Reading a designed minibinder against creatininase, edit by edit

The patch of the target that this binder covers is mixed. Short helices and the loops between them bring several positively charged side chains to the surface, with greasy residues, small polar residues and exposed backbone among them. A binder here has to satisfy charge and polarity as well as bury hydrophobic surface. The target is a bacterial creatininase, and the binder is a 90-residue helical minibinder.

Target, creatininase: MERDLPLHLADMTYPEAATLRDAGAVGFLPTGATEAHGPHLPLSTDVIISRTSAERAVRRLRGKGRAAAVLPPLAYAVTEFAAGFGGTISLPLDTARAMVRDVILGAERAGFAAVVICNAHLEPGNLQALREGMEAAREGGARVAFPDVTRKPHALRLGDEFKSGACHAGRYETSLVMAAEPFLVRRTIAEKLAPNPSSLSVAIRDGKESFEEAGGPEAYFGWPADATEAEGNALHDVLADIYATAAEELLEG
Binder, starting design: MSKKEERLISIIENEIEEAKKGEAAYVMVNAVLEALRDLEKDFVKDEEDKEALNDYFEKIDDLDEVDDEEYNKNLAIYLTKMLDIIKKNS

Predicted starting complex, target first:
Amino acid sequence: MERDLPLHLADMTYPEAATLRDAGAVGFLPTGATEAHGPHLPLSTDVIISRTSAERAVRRLRGKGRAAAVLPPLAYAVTEFAAGFGGTISLPLDTARAMVRDVILGAERAGFAAVVICNAHLEPGNLQALREGMEAAREGGARVAFPDVTRKPHALRLGDEFKSGACHAGRYETSLVMAAEPFLVRRTIAEKLAPNPSSLSVAIRDGKESFEEAGGPEAYFGWPADATEAEGNALHDVLADIYATAAEELLEG
Amino acid sequence: MSKKEERLISIIENEIEEAKKGEAAYVMVNAVLEALRDLEKDFVKDEEDKEALNDYFEKIDDLDEVDDEEYNKNLAIYLTKMLDIIKKNS
């Protein structure tokens, strides 16, 4: 009887990790930023979301008999909109792109047959770094997919706040963190936050370069007071399905 | 033409190119449509051209019902037609 492996590569011993090479495992790479997320959510919100959804994707693949693991998350990204808020750590684009490329190539050399990028940080500069890093890794021979949740088939499944473009530390992300790390949500603060329907998409269009200029002086947009744990669990399952489906498609193609 | 208007046109042109590649960001569509509304307000006085733009706005709204391939293909066409109307009037 084979031993159950930890879900996370980082929690494995090196002999346990070696079995992943023999099994042709898929690595799920959580990506996010260290970024201000309102007064009610931790700076690690993106990583919490991407990691938790990746864990559920791994469980789905293992339930179908496929070897898989969650890779150590990338917790640093391009995050310029939040740069004026405490604790935000932004990378230059060139650094972020190279890090994405090299982590994917490194995972392949470590024995992962394929990598799926599980991204929770939707800032355009980060999406650019992920796309370009992925393309460079593919040129280096990696098998990688990036199911970008801002694209139509995914975005339609993630609720009205997400589709509106007023999605930063609102109902969507607060619900996801409630489901994953309930004790990191400052609920009494979240319950009192006024709606902020200001659109980050419109602010980007208008040349705004910060959350403050975009109409988010507390680093949140949307409806955080409407968040629920139940919605967070449902959203994690949708994200996990997106990531697991991308993995299956990548292995079949 | 103001710098603001040039930025709005550039954003629409970029989304057209992304849609042609099948990579349009759905979460950005409202910002693109608002850019078109702002440019319409600034440049389009002709009632027939306003009606034509309104028909395209409705067609884009209907793209919520189609798959991603059809979304991208038709978005590229509709945005191109709308921008042509605006540029004709600018």
């Amino acid at each position: 009887m084979e031993r159950d492996l930890p879900l996370h590569l980082a929690d494995m011993t090196y002999p346990e990790a070696a079995t992943l090479r023999d099994a042709g495992a898929v690595g799920f790479l959580p990506t996010g930023a260290t970024e201000a997320h309102g007064p009610h959510l931790p700076l690690s919100t993106d990583v919490i979301i991407s990691r938790t959804s990746a864990e559920r994707a791994v469980r789905r693949l293992r339930g179908k008999g496929r070897a898989a693991a969650v890779l150590p998350p990338l917790a640093y990204a391009v995050t310029e909109f939040a740069a004026g808020f405490g604790g935000t750590i932004s990378l230059p684009l060139d650094t972020a792109r190279a890090m994405v490329r090299d982590v994917i190539l490194g995972a392949e050399r470590a024995g992962f047959a394929a990598v799926v990028i599980c991204n929770a940080h939707l800032e355009p500069g980060n999406l650019q770094a992920l796309r370009e890093g992925m393309e460079a890794a593919r040129e280096g021979g990696a098998r990688v997919a990036f199911p970008d949740v801002t694209r139509k088939p995914h975005a339609l499944r993630l609720g009205d706040e997400f589709k509106s473009g007023a999605c930063h530390a609102g109902r969507y992300e607060t619900s996801l963190v409630m489901a994953a790390e309930p004790f990191l949500v400052r609920r009494t603060i979240a319950e009192k936050l006024a709606p902020n329907p200001s659109s980050l998409s419109v602010a980007i269009r208008d040349g705004k370069e910060s959350f403050e200029e975009a109409g988010g002086p507390e680093a949140y947009f949307g409806w955080p007071a409407d968040a629920t744990e139940a919605e967070g669990n449902a959203l994690h399952d949708v994200l996990a399905d997106i990531y697991a489906t991308a993995a299956e498609e990548l292995l079949e193609g | 033409m103001s710098k603001k208007e040039e930025r709005l046109i550039s954003i629409i042109e970029n989304e057209i190119e992304e849609a042609k590649k099948g990579e349009a960001a759905y979460v950005m569509v409202n910002a693109v449509l608002e850019a078109l509304r702002d440019l319409e307000k600034d440049f389009v006085k002709d009632e027939e051209d306003k009606e034509a733009l309104n028909d395209y706005f409705e067609k884009i709204d209907d793209l919520d019902e189609v798959d991603d391939e059809e979304y991208n293909k038709n978005l590229a066409i509709y945005l191109t037609k709308m921008l042509d109307i605006i540029k004709k009037n600018s």

On the target, the positive charges are Arg131, Arg151, Lys152, Lys163 and Arg205, with Asp206 as a nearby negative one. Leu127, Leu156, Phe162, Leu200 and Ile204 supply the greasy surface, and Thr150, Ser199 and Ser201 the small polar groups. Nothing here was measured: a computational model predicted the interfaces and scored them, and every change in binding comes from those scores. Each candidate below is compared with the template, meaning the best-scoring design up to that point. For the starting design, the model could not settle on a reliable way of docking.

Candidate 1 carried R7E (binder helix 1), Y26W (helix 2) and Y71D (helix 4). It ranked lower than the template, which stayed as it was. The edits reversed a charge, enlarged an aromatic ring and replaced another ring with an acid. Neither design had a trustworthy docked arrangement, so there are no contacts to explain the drop, and it can't be pinned on any one edit.

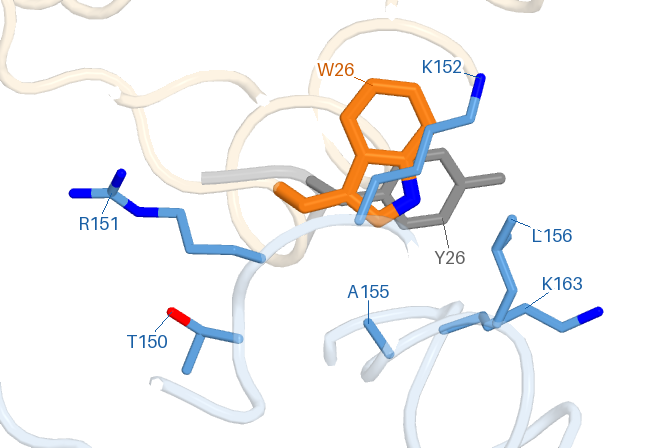
Close-up of Y26W, with the old side chain in gray, the new one in orange and target residues Thr150, Arg151, Lys152, Ala155, Leu156 and Lys163 in blue. In every panel, a dashed line is a polar contact in that particular model; some don't hold up in repeat predictions, and the text doesn't count them.

Candidate 2 combined I11F in helix 1 with D67P in the loop before helix 4. It scored above the template and replaced it, so Phe11 and Pro67 were carried forward. The binder now had a usable predicted interface, in which Phe11 sat against the target's Arg205 and Pro67 made only slight contact with Lys152. An aromatic ring is a good partner for an arginine side chain, which may be part of the reason, but the two edits weren't separated.

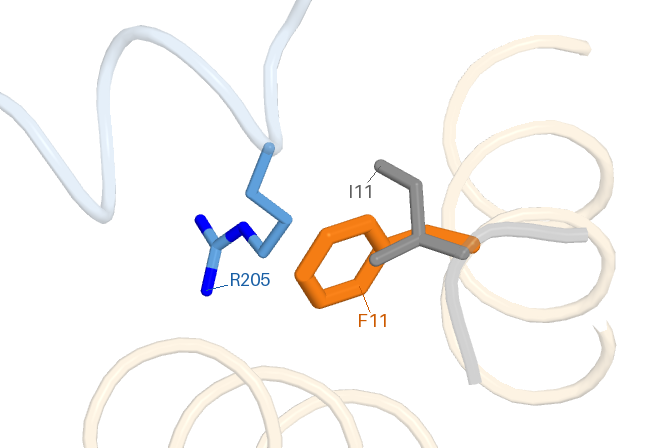
Close-up of I11F beside target residue Arg205.

Candidate 3 brought R7Y and F11L in helix 1 together with G22L in the loop before helix 2. Computed binding went down by a large margin, and the template was kept. In the template, Arg7 lay against Asp206, Phe11 against Arg205, and the backbone of Gly22 hydrogen-bonded to Arg151. The candidate had no reliable interface at all. Losing the positive charge opposite Asp206 is a plausible contributor, though any of the three edits could be responsible.

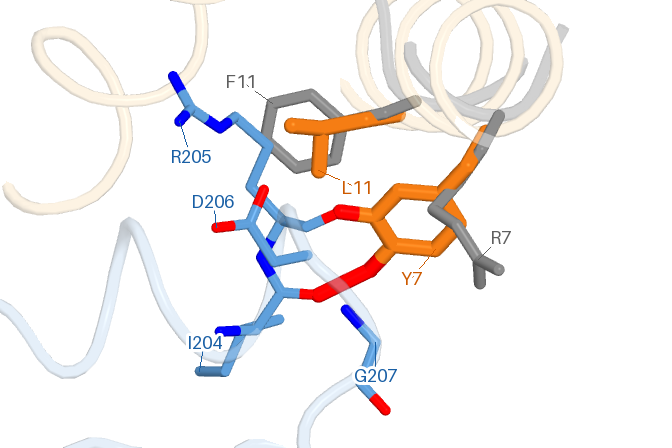
Close-up of R7Y and F11L near target residues Ile204, Arg205, Asp206 and Gly207.

Candidate 4 tried L8E in helix 1, P67E in the loop and D68I at the start of helix 4. The set is computed to be unfavorable, and the template didn't change. Before the edits, Leu8 packed against Arg205, while Asp68 formed a salt bridge with Arg151 and also touched Pro153. Afterward the model found no dependable docking. Isoleucine can't replace the charge of Asp68, which probably hurt, but the other two edits may have mattered as well.

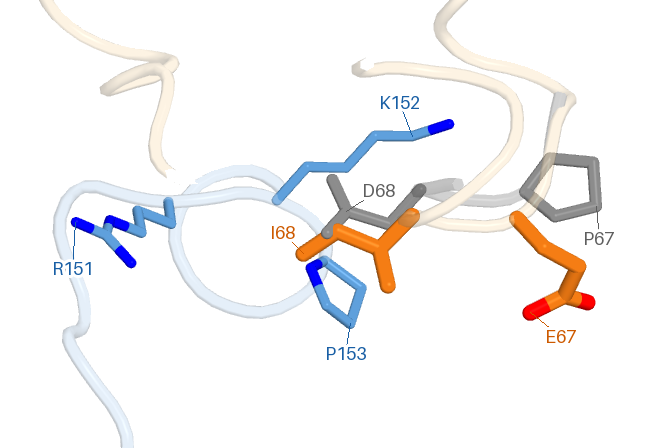
Close-up of D68I and P67E near target residues Arg151, Lys152 and Pro153.

Candidate 5 was a single edit, A25N, in the loop leading into helix 2. It scored far above the template and took its place, so Asn25 was carried forward. Ala25 had only grazed Thr150, whereas Asn25 packed against it properly. The gain came even though Tyr26 lost its contact with Arg151 and Val27 lost a backbone hydrogen bond to Thr150. A larger, polar side chain seems to suit this threonine better than a methyl group does.

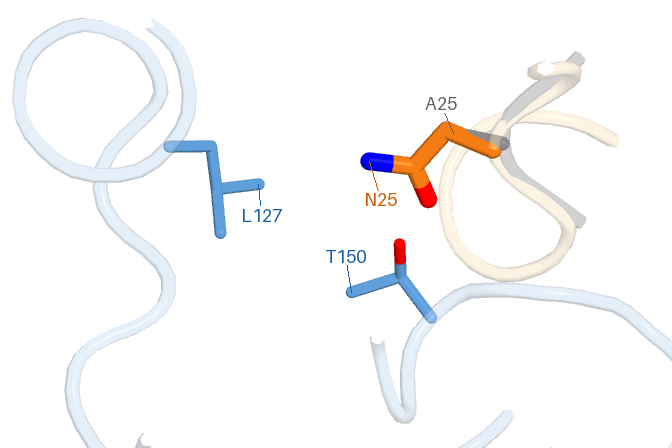
Close-up of A25N near target residues Leu127 and Thr150.

Candidate 6 paired L8K in helix 1 with V66S in the loop before helix 4. It ranked much lower, and the template stood. Leu8 had been packed on Arg205, and Lys8 kept no lasting contact with the target. Position 66 still hydrogen-bonded to Lys152 through its backbone, which a side-chain edit needn't disturb. Placing a lysine near an arginine invites repulsion, so L8K is the likelier problem, but the pair was never split.

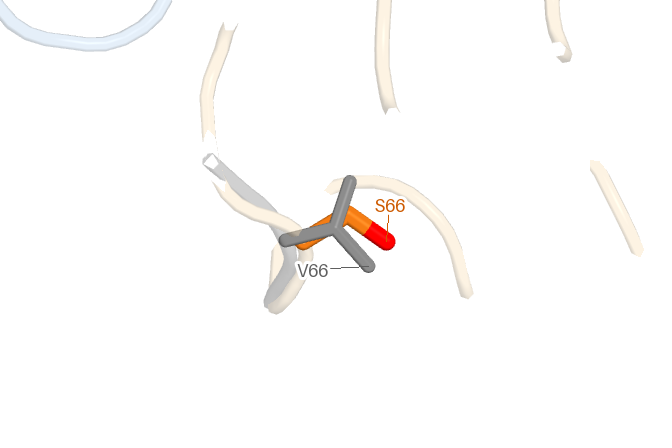
Close-up of V66S, with no target residue close enough to be drawn.

Candidate 7 made three small changes: G22S in the loop, and V27I and A31S in helix 2. Computed binding was essentially level with the template, which was retained. Ser22 kept the backbone hydrogen bond to Arg151, and Ser31 kept its contacts with Ser201, Val202 and Arg205. Ile27 still packed on Phe162 but gave up Thr150 and a backbone hydrogen bond to Ser201, while Asn30 gained a hydrogen bond to the backbone of Lys163. Such modest changes in size and polarity are predicted to be harmless together, though opposing effects could be hidden.

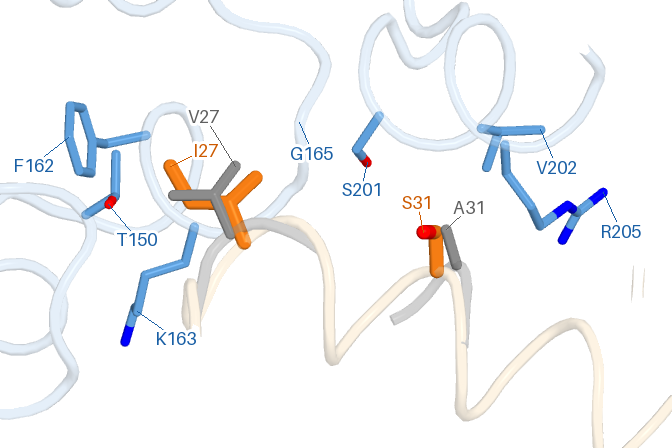
Close-up of V27I and A31S near target residues Thr150, Phe162, Lys163, Gly165, Ser201, Val202 and Arg205.

Candidate 8 returned to the loop position with N25D alone. This edit is predicted to be harmful, and Asn25 stayed in the template. Both side chains packed on Thr150, so the listed contacts don't account for the loss. The two are almost the same size, which leaves the added negative charge as the likeliest cause.

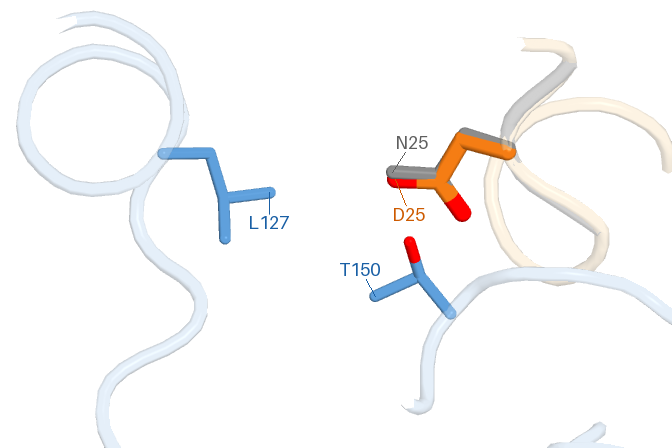
Close-up of N25D near target residues Leu127 and Thr150.

Candidate 9 joined R7S in helix 1 to G22Y in the loop. It fell far below the template, and neither edit was kept. Arg7 had rested on Asp206, and Ser7 had no lasting contact. Tyr22 lost the backbone hydrogen bond to Arg151 and only brushed Glu135, while Asn25 came away from Thr150. The binder's Leu63 did gain a backbone hydrogen bond to Lys152. A bulky ring in place of glycine may have shifted the loop, but the loss of Arg7 is tangled up with it.

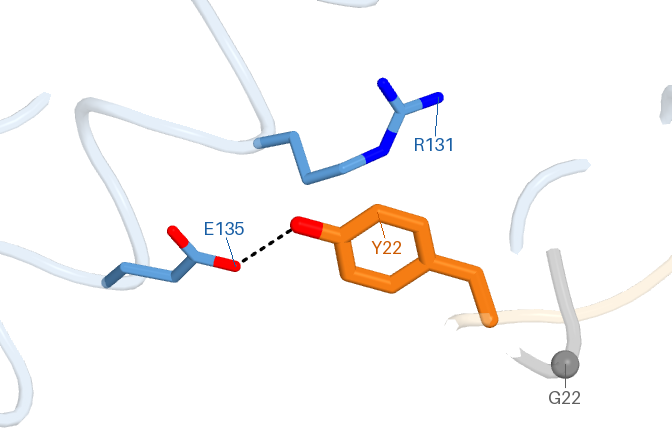
Close-up of G22Y near target residues Arg131 and Glu135.

Candidate 10 contained F11Y in helix 1 with A31E and K41E in helix 2. The combination is computed to be favorable, and all three edits entered the template. Tyr11 packed on Ile204 instead of Arg205. Glu31 exchanged alanine's packing for side-chain hydrogen bonds to Ser199 and the backbone of Ser201, plus contact with Leu200. Position 41 touched nothing before or after. Elsewhere, Lys4 formed a salt bridge with Asp206 and Arg7 hydrogen-bonded to the backbone of Ile204 and Arg205, while Leu8, Val27 and Met28 each lost a contact. An acid that can hydrogen-bond fits the polar ground around Ser199, but credit can't be divided among the edits.

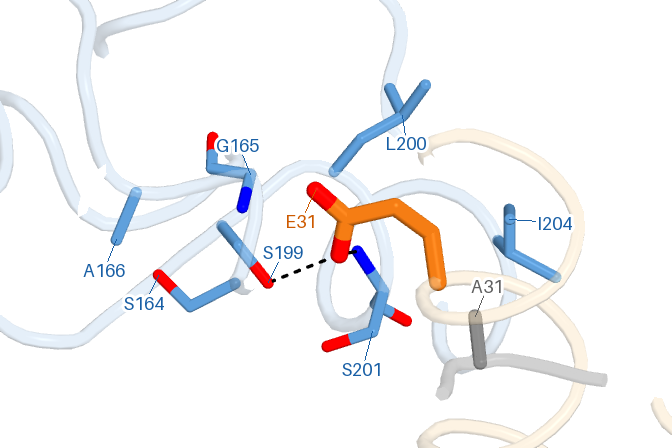
Close-up of A31E near target residues Ser164, Gly165, Ala166, Ser199, Leu200, Ser201 and Ile204.

Candidate 11 tested E31Q in helix 2 alongside D68Q in helix 4. It scored far below the template, which was left alone. Gln31 still packed on Leu200 and Ser201 but made neither of glutamate's hydrogen bonds, and Gln68 touched Pro153 without the salt bridge to Arg151. Asn25 also lost Thr150. Both edits removed a negative charge from a surface rich in positive ones, a reasonable explanation that doesn't say which cost more.

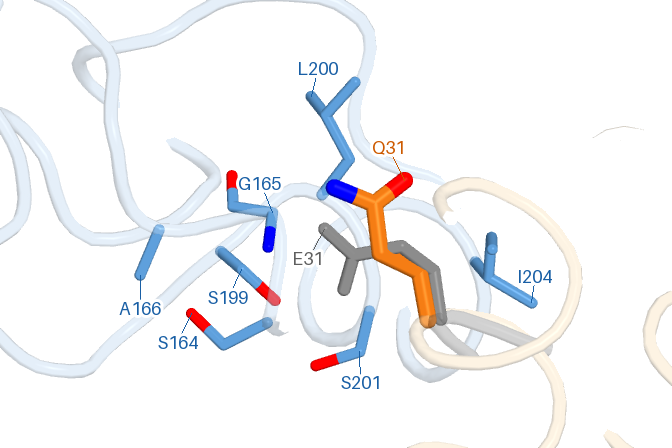
Close-up of E31Q near target residues Ser164, Gly165, Ala166, Ser199, Leu200, Ser201 and Ile204.

Candidate 12 was A35S alone, in the middle of helix 2. Computed binding went down sharply, so Ala35 remained. That alanine had packed on Ser201, Ile204 and Arg205, and Ser35 held no lasting contact. The hydrogen bonds from Arg7 and the salt bridge from Lys4 disappeared too. Serine is barely larger than alanine, so its polarity in a snug, partly greasy spot is the likelier trouble.

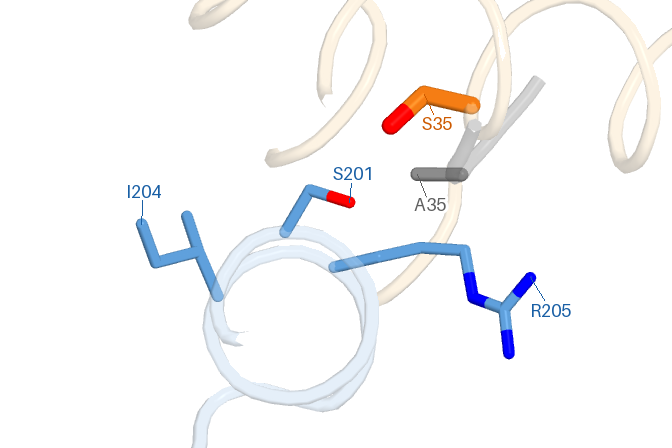
Close-up of A35S near target residues Ser201, Ile204 and Arg205.

Candidate 13 put N30E in helix 2 with D68N in helix 4. It ranked lower than the template, and both original residues were kept. Asn30 had hydrogen-bonded to the backbone of Lys163, whereas Glu30 made only marginal contact. Asn68 kept Pro153 but lost the salt bridge to Arg151, and Gly22 lost its backbone hydrogen bond to that same arginine. Removing the charge at position 68 probably contributed, with N30E as a possible partner.

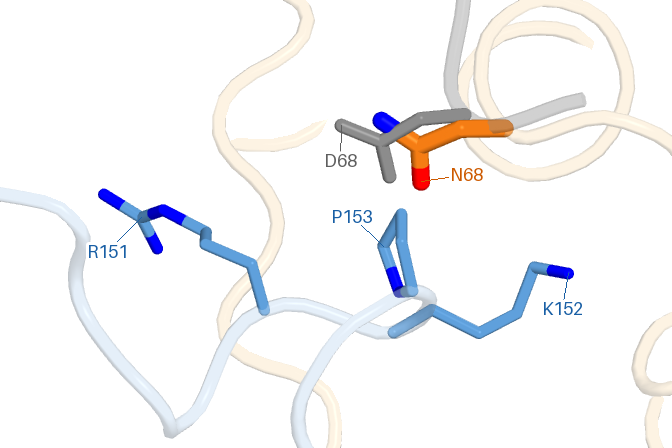
Close-up of D68N near target residues Arg151, Lys152 and Pro153.

Candidate 14 matched Y11M in helix 1 with N72Y in helix 4. The pair is predicted to be strongly harmful, and the template was unchanged. Tyr11 had packed on Ile204 and Asn72 had just reached Arg151. With both replaced, the model no longer gave a reliable interface, so no contact can show which edit did the damage. Methionine is greasy enough for Ile204 but lacks the aromatic ring.

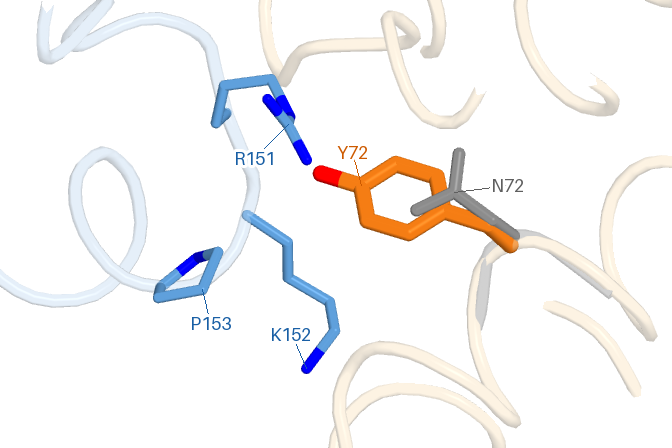
Close-up of N72Y, with the variant laid onto the earlier design's pose, near target residues Arg151, Lys152 and Pro153.

Candidate 15 coupled Y11I in helix 1 with L39D in helix 2. It scored far below the template and was set aside. Ile11 still packed on Ile204, and Asp39 even added a salt bridge to Arg205. But Lys4 lost its salt bridge to Asp206, and Arg7 lost its hydrogen bonds to the backbone of Ile204 and Arg205. One new charge pair evidently didn't offset the rest, though the contacts don't reveal which edit upset them.

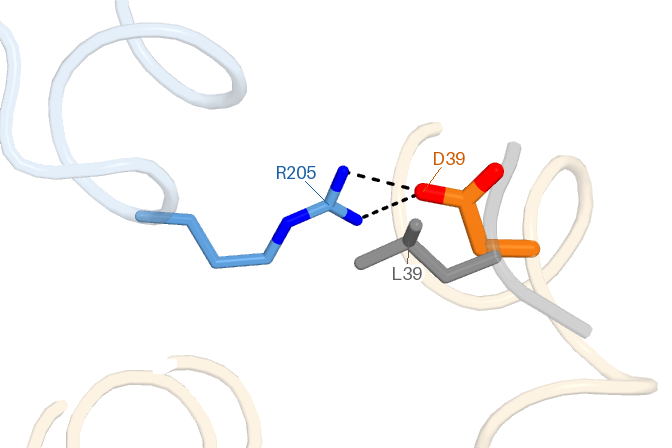
Close-up of L39D near target residue Arg205.

Candidate 16 united K4Q in helix 1, A35L in helix 2 and D68E in helix 4. It is computed to be unfavorable, and none of the three was adopted. Gln4 hardly reached Asp206, and Leu35 packed on Val202 instead of Ser201, Ile204 and Arg205. Glu68 kept both the salt bridge to Arg151 and the contact with Pro153. Arg7's hydrogen bonds were lost as well. The uncharged Gln4 and the oversized Leu35 are therefore likelier causes than Glu68.

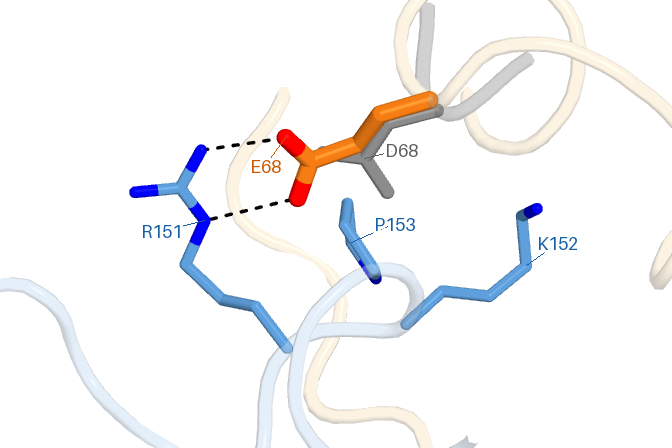
Close-up of D68E near target residues Arg151, Lys152 and Pro153.

That leaves the template set by candidate 10 as the best design overall. It differs from the start by I11Y, A25N, A31E, K41E and D67P, and it is computed to rank far above it.

Binder, best design: MSKKEERLISYIENEIEEAKKGEANYVMVNEVLEALRDLEEDFVKDEEDKEALNDYFEKIDDLDEVPDEEYNKNLAIYLTKMLDIIKKNS

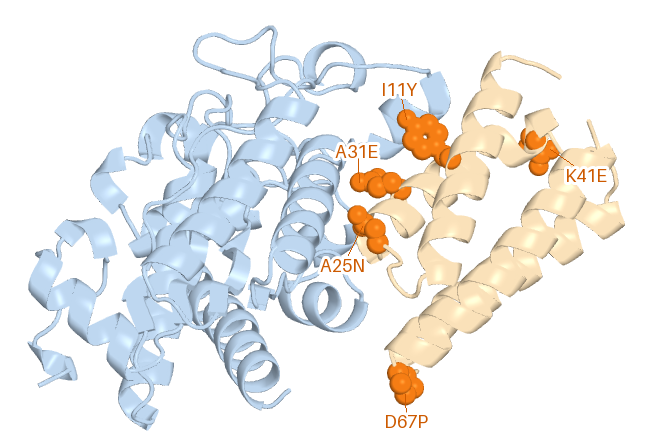
The whole final complex, with the target in pale blue, the binder in pale orange and the side chains that differ from the start as orange spheres.

What does this target want from a binder? The clearest lessons come from edits tried alone. The predictions favor asparagine at position 25, against Thr150, over both alanine and aspartate. They also favor alanine at 35, where serine alone cost a great deal and leucine fell in company.

The other lessons are less certain, because the edits came in groups. An aromatic residue at 11 is favored: phenylalanine and tyrosine each arrived with a gain, while leucine, methionine and isoleucine all came with losses. Positive side chains at 4 and 7 suit Asp206 and the backbone beside it. Acids suit two places, glutamate at 31 near Ser199 and Ser201, and aspartate at 68 facing Arg151. Keep leucine at 8, since both charged replacements came with losses, and keep position 22 small, since serine was tolerated but leucine and tyrosine were not.

Above all, the predictions advise against neutralizing the charges that face Arg151 and Asp206, crowding helix 2 where it lies closest to the target, or counting on one new salt bridge to make up for contacts lost elsewhere.